Interviewer: The target is the DUF1810 domain-containing protein from Hexamita inflata, possibly just one domain of it.

Target sequence: MFQVSHNIQQIIIDIKNELHTLDRFVVAQENKYKQVIRELKAGHKTSHWIWYIFPQLEQLGKTQKAKFYGIQNIEEAREYLQHPLLNQRLRECVQILNGLENKTAEFIFNGYPDDVKFHACMTLFSKAAEDNEVFVQALQKYFGGKEDKATLALLEAE

Starting minibinder sequence: QSLKEEYLDVIDILMEFVRGEGGKSVSYYVKEVEKYGYIIPKDNSTENLIRLLLKVPINLINLDEGEDTPSSPADLNKELYSSEEYYQ

Structure prediction before any mutation:
Amino acid sequence: MFQVSHNIQQIIIDIKNELHTLDRFVVAQENKYKQVIRELKAGHKTSHWIWYIFPQLEQLGKTQKAKFYGIQNIEEAREYLQHPLLNQRLRECVQILNGLENKTAEFIFNGYPDDVKFHACMTLFSKAAEDNEVFVQALQKYFGGKEDKATLALLEAE
Amino acid sequence: QSLKEEYLDVIDILMEFVRGEGGKSVSYYVKEVEKYGYIIPKDNSTENLIRLLLKVPINLINLDEGEDTPSSPADLNKELYSSEEYYQ
Repeated sequence: MFQVSHNIQQIIIDIKNELHTLDRFVVAQENKYKQVIRELKAGHKTSHWIWYIFPQLEQLGKTQKAKFYGIQNIEEAREYLQHPLLNQRLRECVQILNGLENKTAEFIFNGYPDDVKFHACMTLFSKAAEDNEVFVQALQKYFGGKEDKATLALLEAE
Repeated sequence: QSLKEEYLDVIDILMEFVRGEGGKSVSYYVKEVEKYGYIIPKDNSTENLIRLLLKVPINLINLDEGEDTPSSPADLNKELYSSEEYYQ
């Protein structure tokens, strides 16, 4: 029986071109969000959810999953914040992190790459949001007020 | 037919659906994916087909990378449609 090889990267591109929908985040989060909140309140991520809870620009993604959940540009980040559920959830997650004591991003996220993905996410949404206080507070608390340079460079090149 | 091939077939069916290329009803595509063991709730078939298209590629990616993933349509159906708010 003859089997045709498929390019998974092209499949991802085709799906995102046809749908271009924030629903990929809603679907991914639906049965995970309570667990995410529990882990964040405990101050230590123990399961795999970084891509669709703290999304980054897709150009930063090295894996197929990171590209699928990648934010296309700042306009999609603004649309994410205009989505009632996704905006509420992102801000709730960040508010929990801003309330933690005596924990580093490195400890919370188990080091590279997830702490860097969180840094990129906070930088992106600090630029996308009109009311960006919660994201700026996370940058101050966990990253010394420094923004992620790779994210800034990509936003300037738009 | 392997699990990878089944995921690819389902993706092809669902891509035809969202592109509108087949000129077929929503119920046709529901029946096509049901052949692979998926159960599509009746109350919003279009949304449920789109939800499946947003999940099956992730299972394909996880399978290709050797990660644990739901291995059957029954497992994926539970993952996709277990939310009470989805059925309300």

Designer: Every structure and outcome here comes from a prediction model, and none from a binding measurement.

Interviewer: The first design makes the swap L60A in the binder's third helix. What does the leucine touch?

Designer: It rests against the target's Ile8. With alanine, the design ranks far lower, and the model can no longer place the binder with confidence. That leaves no new contacts to interpret, but a methyl group is probably too short to preserve this hydrophobic packing. The starting design remains the parent.

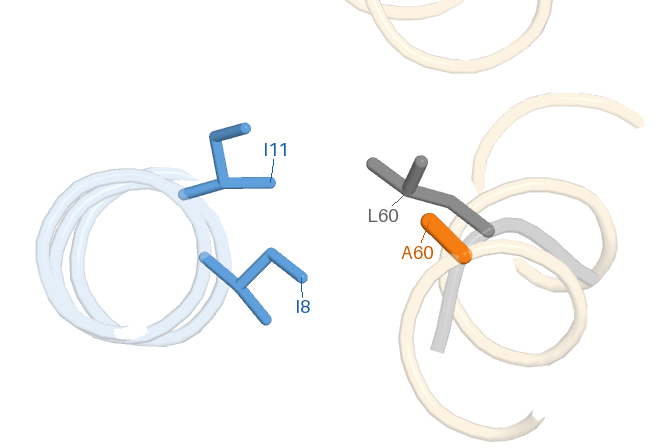
L60A near the target's Ile8 and Ile11, with the old side chain gray, the new one orange and target residues blue. In every panel, a dashed line is a polar contact in that particular model; only those that persist from model to model count as bonds in the text.

Interviewer: What about K55Y, on the same helix?

Designer: Lys55 lies against the target's Val27. Predicted binding is weaker with tyrosine, so the lysine stays. The ring still meets Val27, and the contacts alone don't explain the drop. The positive charge may matter with the target's Glu30 nearby.

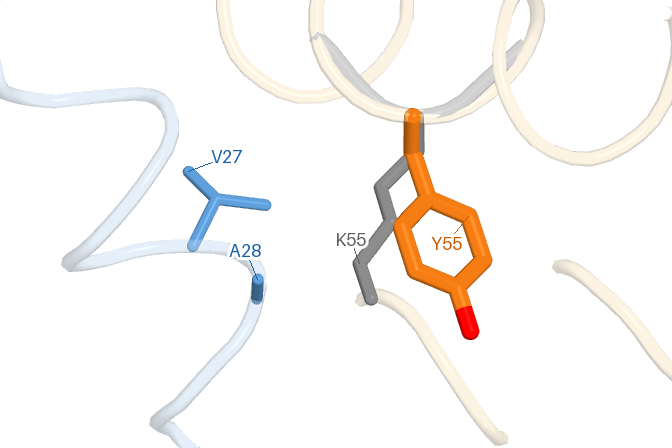
K55Y with the target's Val27 and Ala28.

Interviewer: And D64V?

Designer: The binder's Asp64, toward the end of that helix, sits against the target's Ile8. The modelled interface improves, and this design becomes the parent. Valine touches the same isoleucine, so the likely gain is chemical: a nonpolar side chain suits that neighbor better than a carboxylate, which is costly to shield from water.

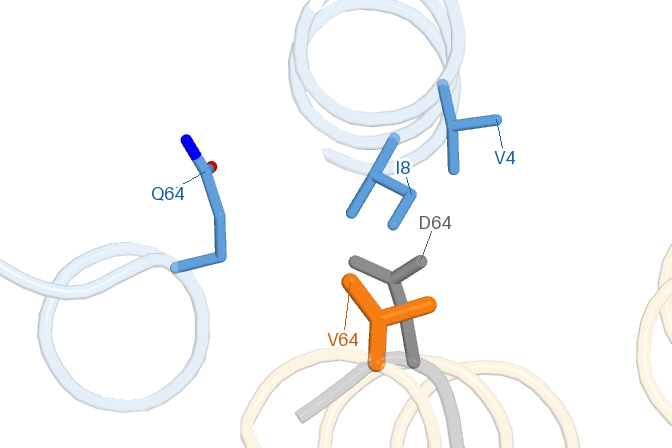
D64V with the target's Val4, Ile8 and Gln64.

Interviewer: I61L exchanges one isomer for another. Where does the isoleucine sit?

Designer: In the third helix, against the target's Ile8, Ile12, Gln64 and Lys65. Leucine comes out behind in the prediction and is dropped. It keeps the other partners but loses Ile8, as does the binder's neighboring Leu60. The position of the branch seems to matter, even at equal size.

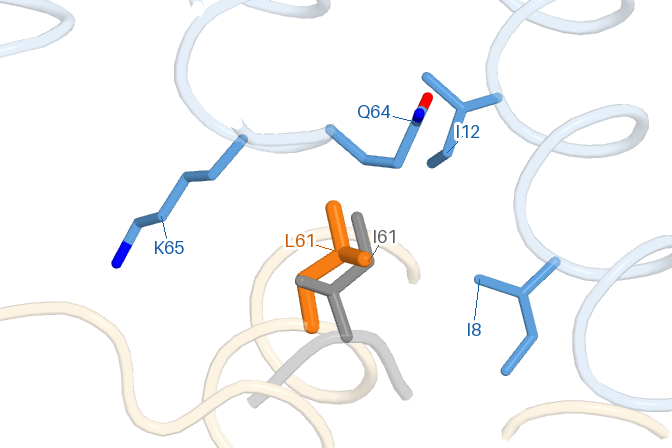
I61L among the target's Ile8, Ile12, Gln64 and Lys65.

Interviewer: What happens with T69V, in the loop after that helix?

Designer: Thr69 has no lasting contact with the target. The design ranks about level with the parent and is not kept. Valine finds no partner either, which probably explains why replacing the hydroxyl with a methyl matters little, despite some contacts changing elsewhere.

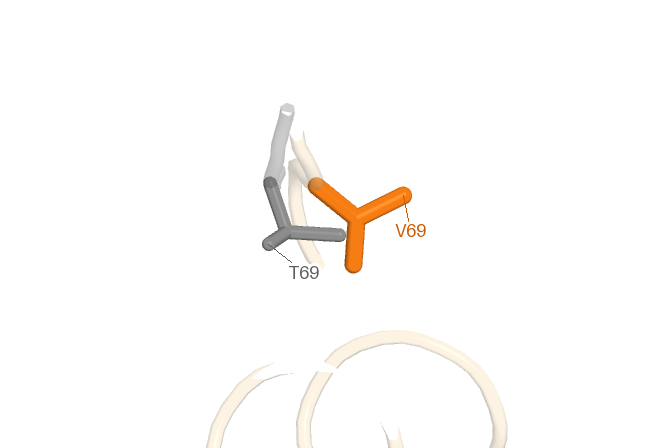
T69V, with no target residue close enough to draw.

Interviewer: And S83K, in the binder's fourth helix?

Designer: Ser83 makes no consistent contact with the target. Predicted binding is essentially unchanged, and the parent stands. Lysine also stays unengaged, so its charge apparently has nothing to act on.

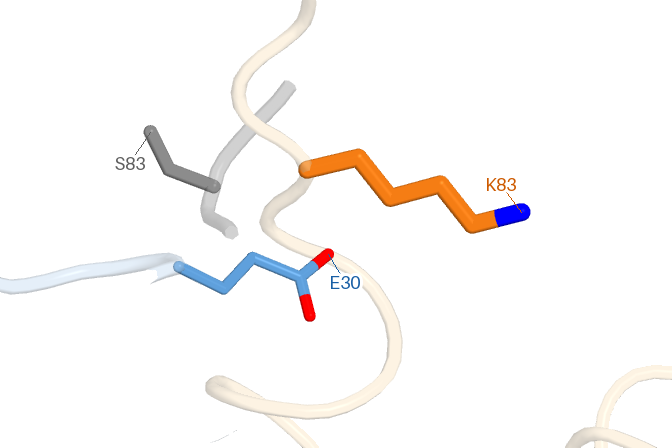
S83K with the target's Glu30, the old binder laid onto the new pose.

Interviewer: Next is P57M+L80F+S83K. What are those residues doing in the parent?

Designer: Pro57, in the third helix, touches the target's Ile15, while Leu80 in the loop and Ser83 have no stable partners. The combination comes out ahead in the prediction, and all three swaps pass into the new parent.

Met57 reaches the target's Ile11, Ile12, Ile15 and Phe68. Phe80 only grazes the target's Glu30, and Lys83 remains free. The binder's Ile58 gains the target's Val27 and Ala28 but loses Tyr69. Methionine plausibly fills a hydrophobic patch and restores a backbone NH to the helix, but the swaps arrive together, so it cannot take sole credit.

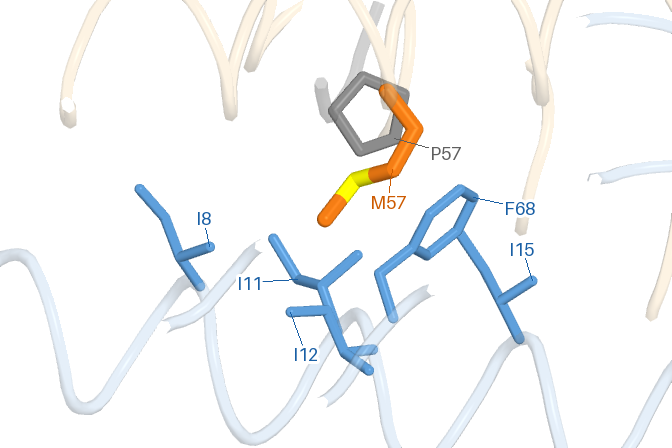
P57M with the target's Ile8, Ile11, Ile12, Ile15 and Phe68.

Interviewer: How does R51W fare?

Designer: Arg51, in the third helix, leans on the target's Val27 and forms a salt bridge with its Glu30. The modelled interface is neither better nor worse, so arginine stays. Tryptophan spreads over the target's Asp23, Val26 and Val27, but the bridge is gone, as is the one from the binder's Arg19 to the target's Glu18. The added packing may just offset the lost charge pairs.

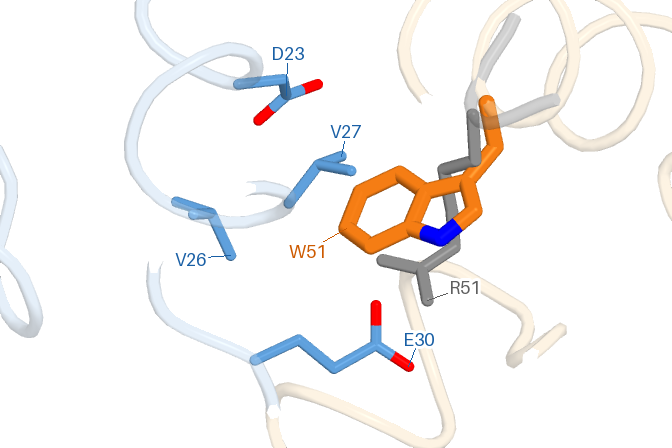
R51W with the target's Asp23, Val26, Val27 and Glu30.

Interviewer: What about A74D?

Designer: Ala74 is a loop residue with no regular target contact. The design holds level in the prediction and is set aside. Aspartate finds no partner either, and presumably its charge stays in water.

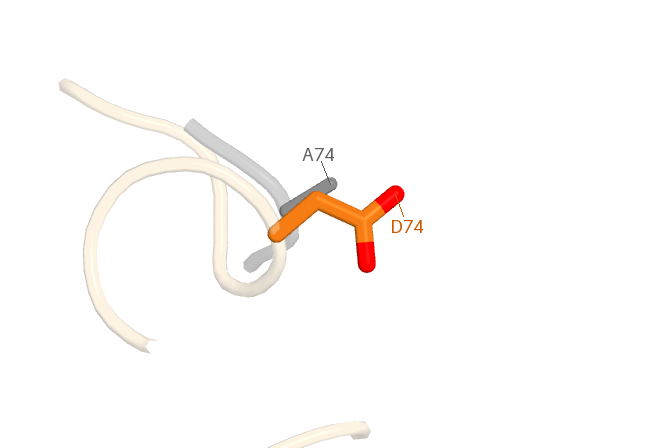
A74D, with no target residue within drawing range.

Interviewer: And K78P, further along the loop?

Designer: Lys78 has no persistent contact with the target. Predicted binding is stronger, and this becomes the parent. Pro78 settles against the target's Lys62, and the binder's pose shifts. Its Glu65 now meets the target's Thr63, its Gly66 backbone hydrogen-bonds to the target's Lys65, and its Pro70 touches the target's His48. Some contacts go, including the salt bridge from the binder's Lys55 to the target's Glu30. Proline restricts the backbone, so it may favor a loop shape that fits this surface.

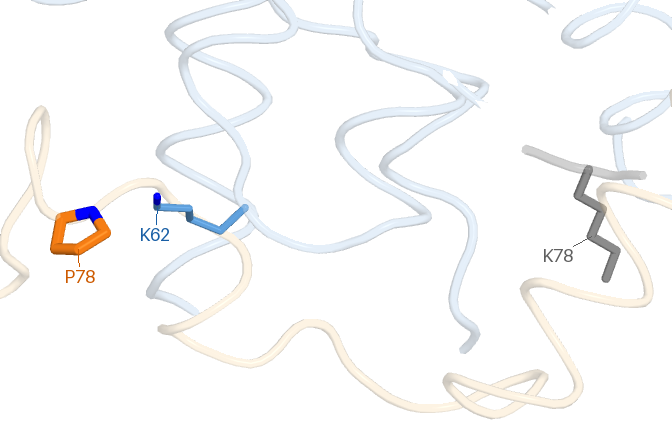
K78P beside the target's Lys62, the old binder laid onto the new pose.

Interviewer: Y87F removes a hydroxyl in the fourth helix. What does the tyrosine touch?

Designer: In this parent it contacts the target's Glu106, Tyr112 and Asp115, hydrogen-bonding to Asp115 and the Tyr112 backbone. The design ranks about the same, and tyrosine is retained. Phenylalanine keeps only the packing on Tyr112, while the binder's Tyr86 trades the target's His119 for Tyr112. The lost hydrogen bonds may be worth little more than bonds to water.

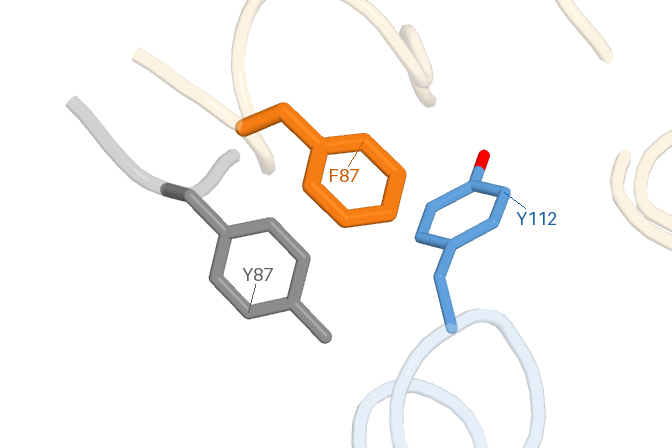
Y87F with the target's Tyr112, the old binder laid onto the new pose.

Interviewer: What does V64Y do?

Designer: The binder's Val64 rests on the target's Ile8. Predicted binding hardly moves, so valine stays. Tyrosine covers the same residue. Taken with the aspartate result, this suggests the position prefers an uncharged side chain with a nonpolar surface and gains nothing from extra bulk.

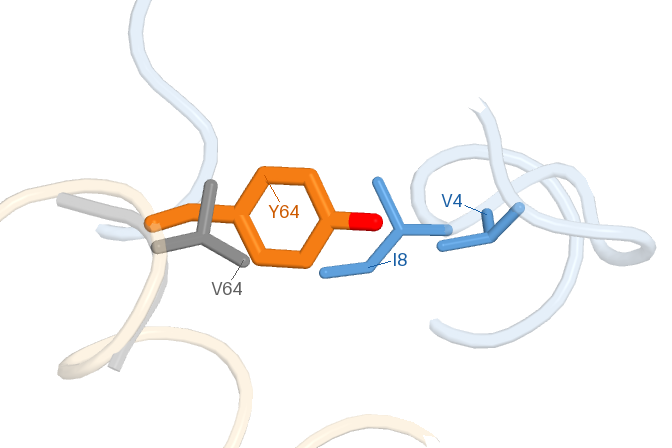
V64Y with the target's Val4 and Ile8.

Interviewer: Then comes K4E+R19E+N62R. What is being replaced?

Designer: In the binder's first helix, Lys4 touches the target's Val4, and Arg19 forms salt bridges with the target's Asp14 and Glu18. Asn62, in the third helix, only brushes the target's Lys65. The modelled interface deteriorates sharply, and the parent is unchanged.

The new Glu4 and Arg62 have no dependable contacts, and Glu19 puts a negative charge beside the target's Glu18. The binder's Ser71 also loses the target's Pro113 and Lys117. Turning attraction into repulsion is a likely cause, though no design tests R19E alone.

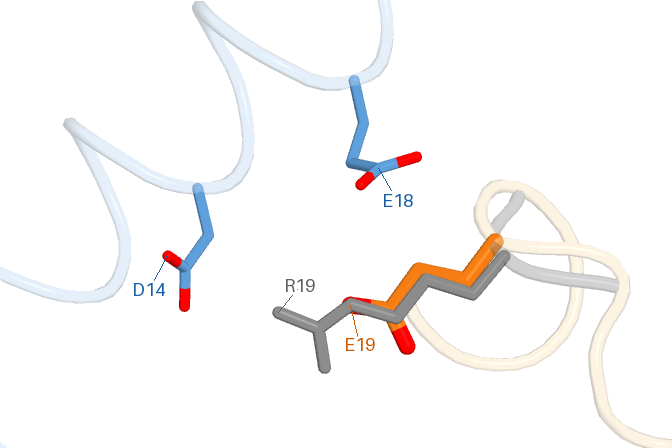
R19E with the target's Asp14 and Glu18.

Interviewer: And L8G+V18F+S71Q?

Designer: In the first helix, Leu8 skims the target's Ile11, and Val18 sits on its Leu19. Ser71, in the loop, touches the target's Pro113 and hydrogen-bonds to its Asp114 and Lys117. This design comes out far behind in the prediction and is discarded.

Gly8 has no steady partner, Phe18 moves to the target's His20 and Phe68, and Gln71 lies against Asp114 without the serine's hydrogen bonds. The binder's Met15 leaves the target's Asp14 and Ile15. Glycine may loosen the helix, and the larger residues may fit poorly, but their effects can't be separated.

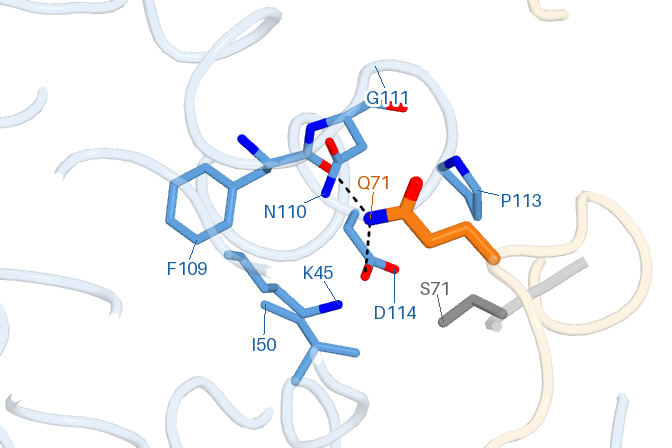
S71Q with nearby target residues, including Ile50, Pro113 and Asp114.

Interviewer: What about L76E, in the loop?

Designer: Leu76 nestles among the target's Tyr112, Pro113, Val116 and Lys117. Predicted binding is weaker, so leucine stays. Glutamate gains a hydrogen bond to the target's Gln56 and a salt bridge to Lys117, but loses Val116. Those polar contacts probably don't repay the cost of putting a charge in a largely nonpolar site.

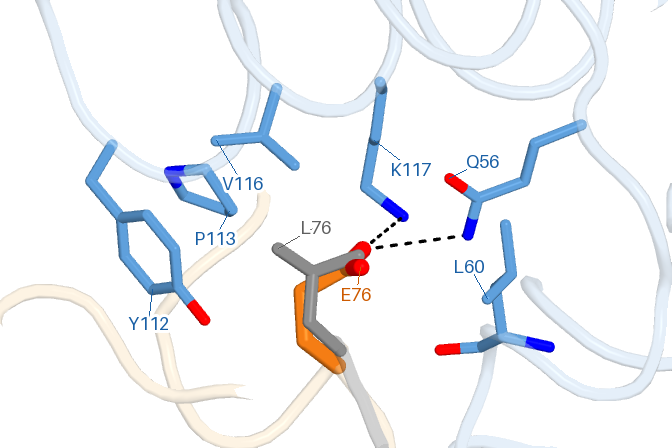
L76E with the target's Gln56, Leu60, Tyr112, Pro113, Val116 and Lys117.

Interviewer: Where do the residues in K55R+T69V+F80L sit in this parent?

Designer: Lys55 is on the target's Val27, and Thr69 lightly touches its His48, Trp51 and Lys65. Phe80 now lies against the target's Leu60, Ala150 and Leu154. The design ranks lower, and none of the swaps is kept.

Arg55 keeps Val27 and adds a salt bridge to the target's Glu30, but Val69 and Leu80 have no firm contacts. The pose shifts, and the binder's Glu65 and Gly66 lose contacts that appeared with Pro78. Losing the aromatic ring could release the loop, although the other swaps may contribute.

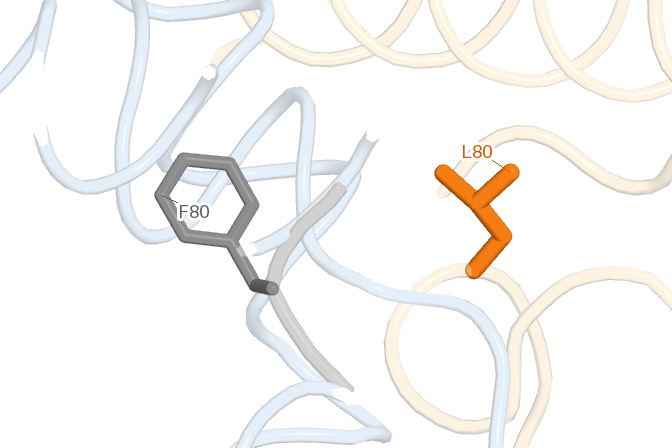
F80L, the old binder laid onto the new pose, with no target residue near enough to draw.

Interviewer: And L54Y+S72W+N77Q?

Designer: Leu54, in the third helix, contacts the target's Asp23 and Arg24. In the loop, Ser72 is just within reach of the target's Pro113. Asn77 lies against the target's Leu60 and Lys62, hydrogen-bonding to the backbone at Gln59 and Leu60. Predicted binding is much weaker, and the parent stands.

Tyr54 extends to the target's Leu19, Thr21 and Val27 as well, Trp72 still hardly meets Pro113, and Gln77 moves its hydrogen bond from Gln59 to Gly61. Meanwhile the binder's Ile11, Met15 and Val18 each lose a contact. Added bulk may displace the first helix, but no single swap can be blamed.

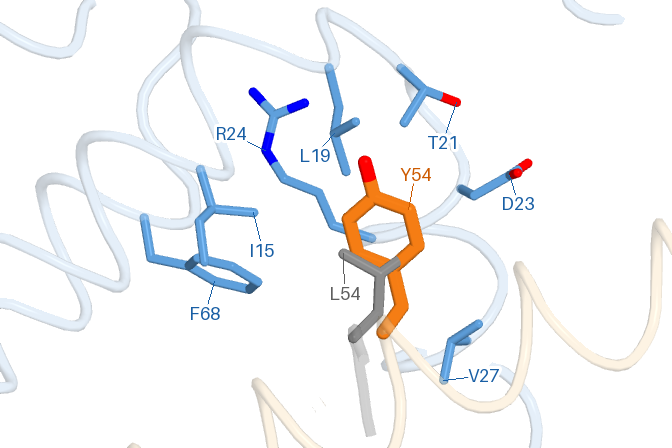
L54Y with target residues including Leu19, Thr21, Asp23, Arg24 and Val27.

Interviewer: Which design is best overall?

Designer: The one carrying P57M+D64V+K78P+L80F+S83K. It ranks far higher than the start, with a confidently predicted interface.

Final sequence: QSLKEEYLDVIDILMEFVRGEGGKSVSYYVKEVEKYGYIIPKDNSTENLIRLLLKVMINLINLVEGEDTPSSPADLNPEFYSKEEYYQ

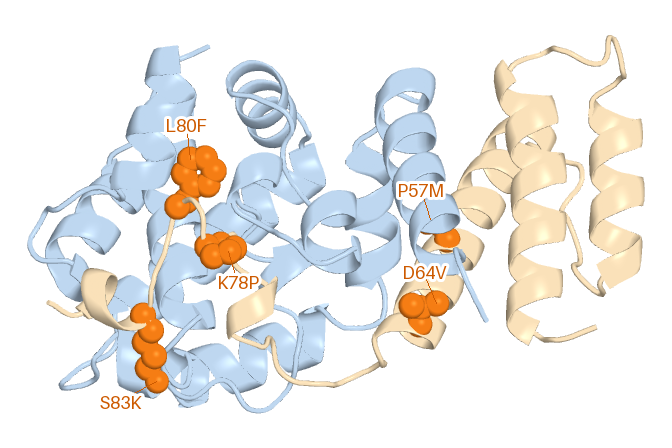
The final complex, with the target pale blue, the binder pale orange and side chains that differ from the start as orange spheres.

Interviewer: What does this target want from a binder?

Designer: The predictions favor well-fitted nonpolar side chains along the target's helical stretch from Ile8 to Leu19. On the binder, that means leucine at 60, isoleucine at 61 and an uncharged residue such as valine at 64, probably helped by methionine at 57. Arg19 complements the target's Asp14 and Glu18, and lysine is preferred to tyrosine at binder position 55.

In the binder's loop, they favor proline at 78 and leucine at 76, against the target's Tyr112, Pro113 and Val116. Combined swaps give less certain support to Phe80 on the target's Leu60, Ala150 and Leu154, and to a small hydrogen-bonding residue at 71.

They argue against shortening the binder's Leu60, placing acids at its positions 64, 76 and probably 19, or adding bulk or salt bridges just to gain contacts.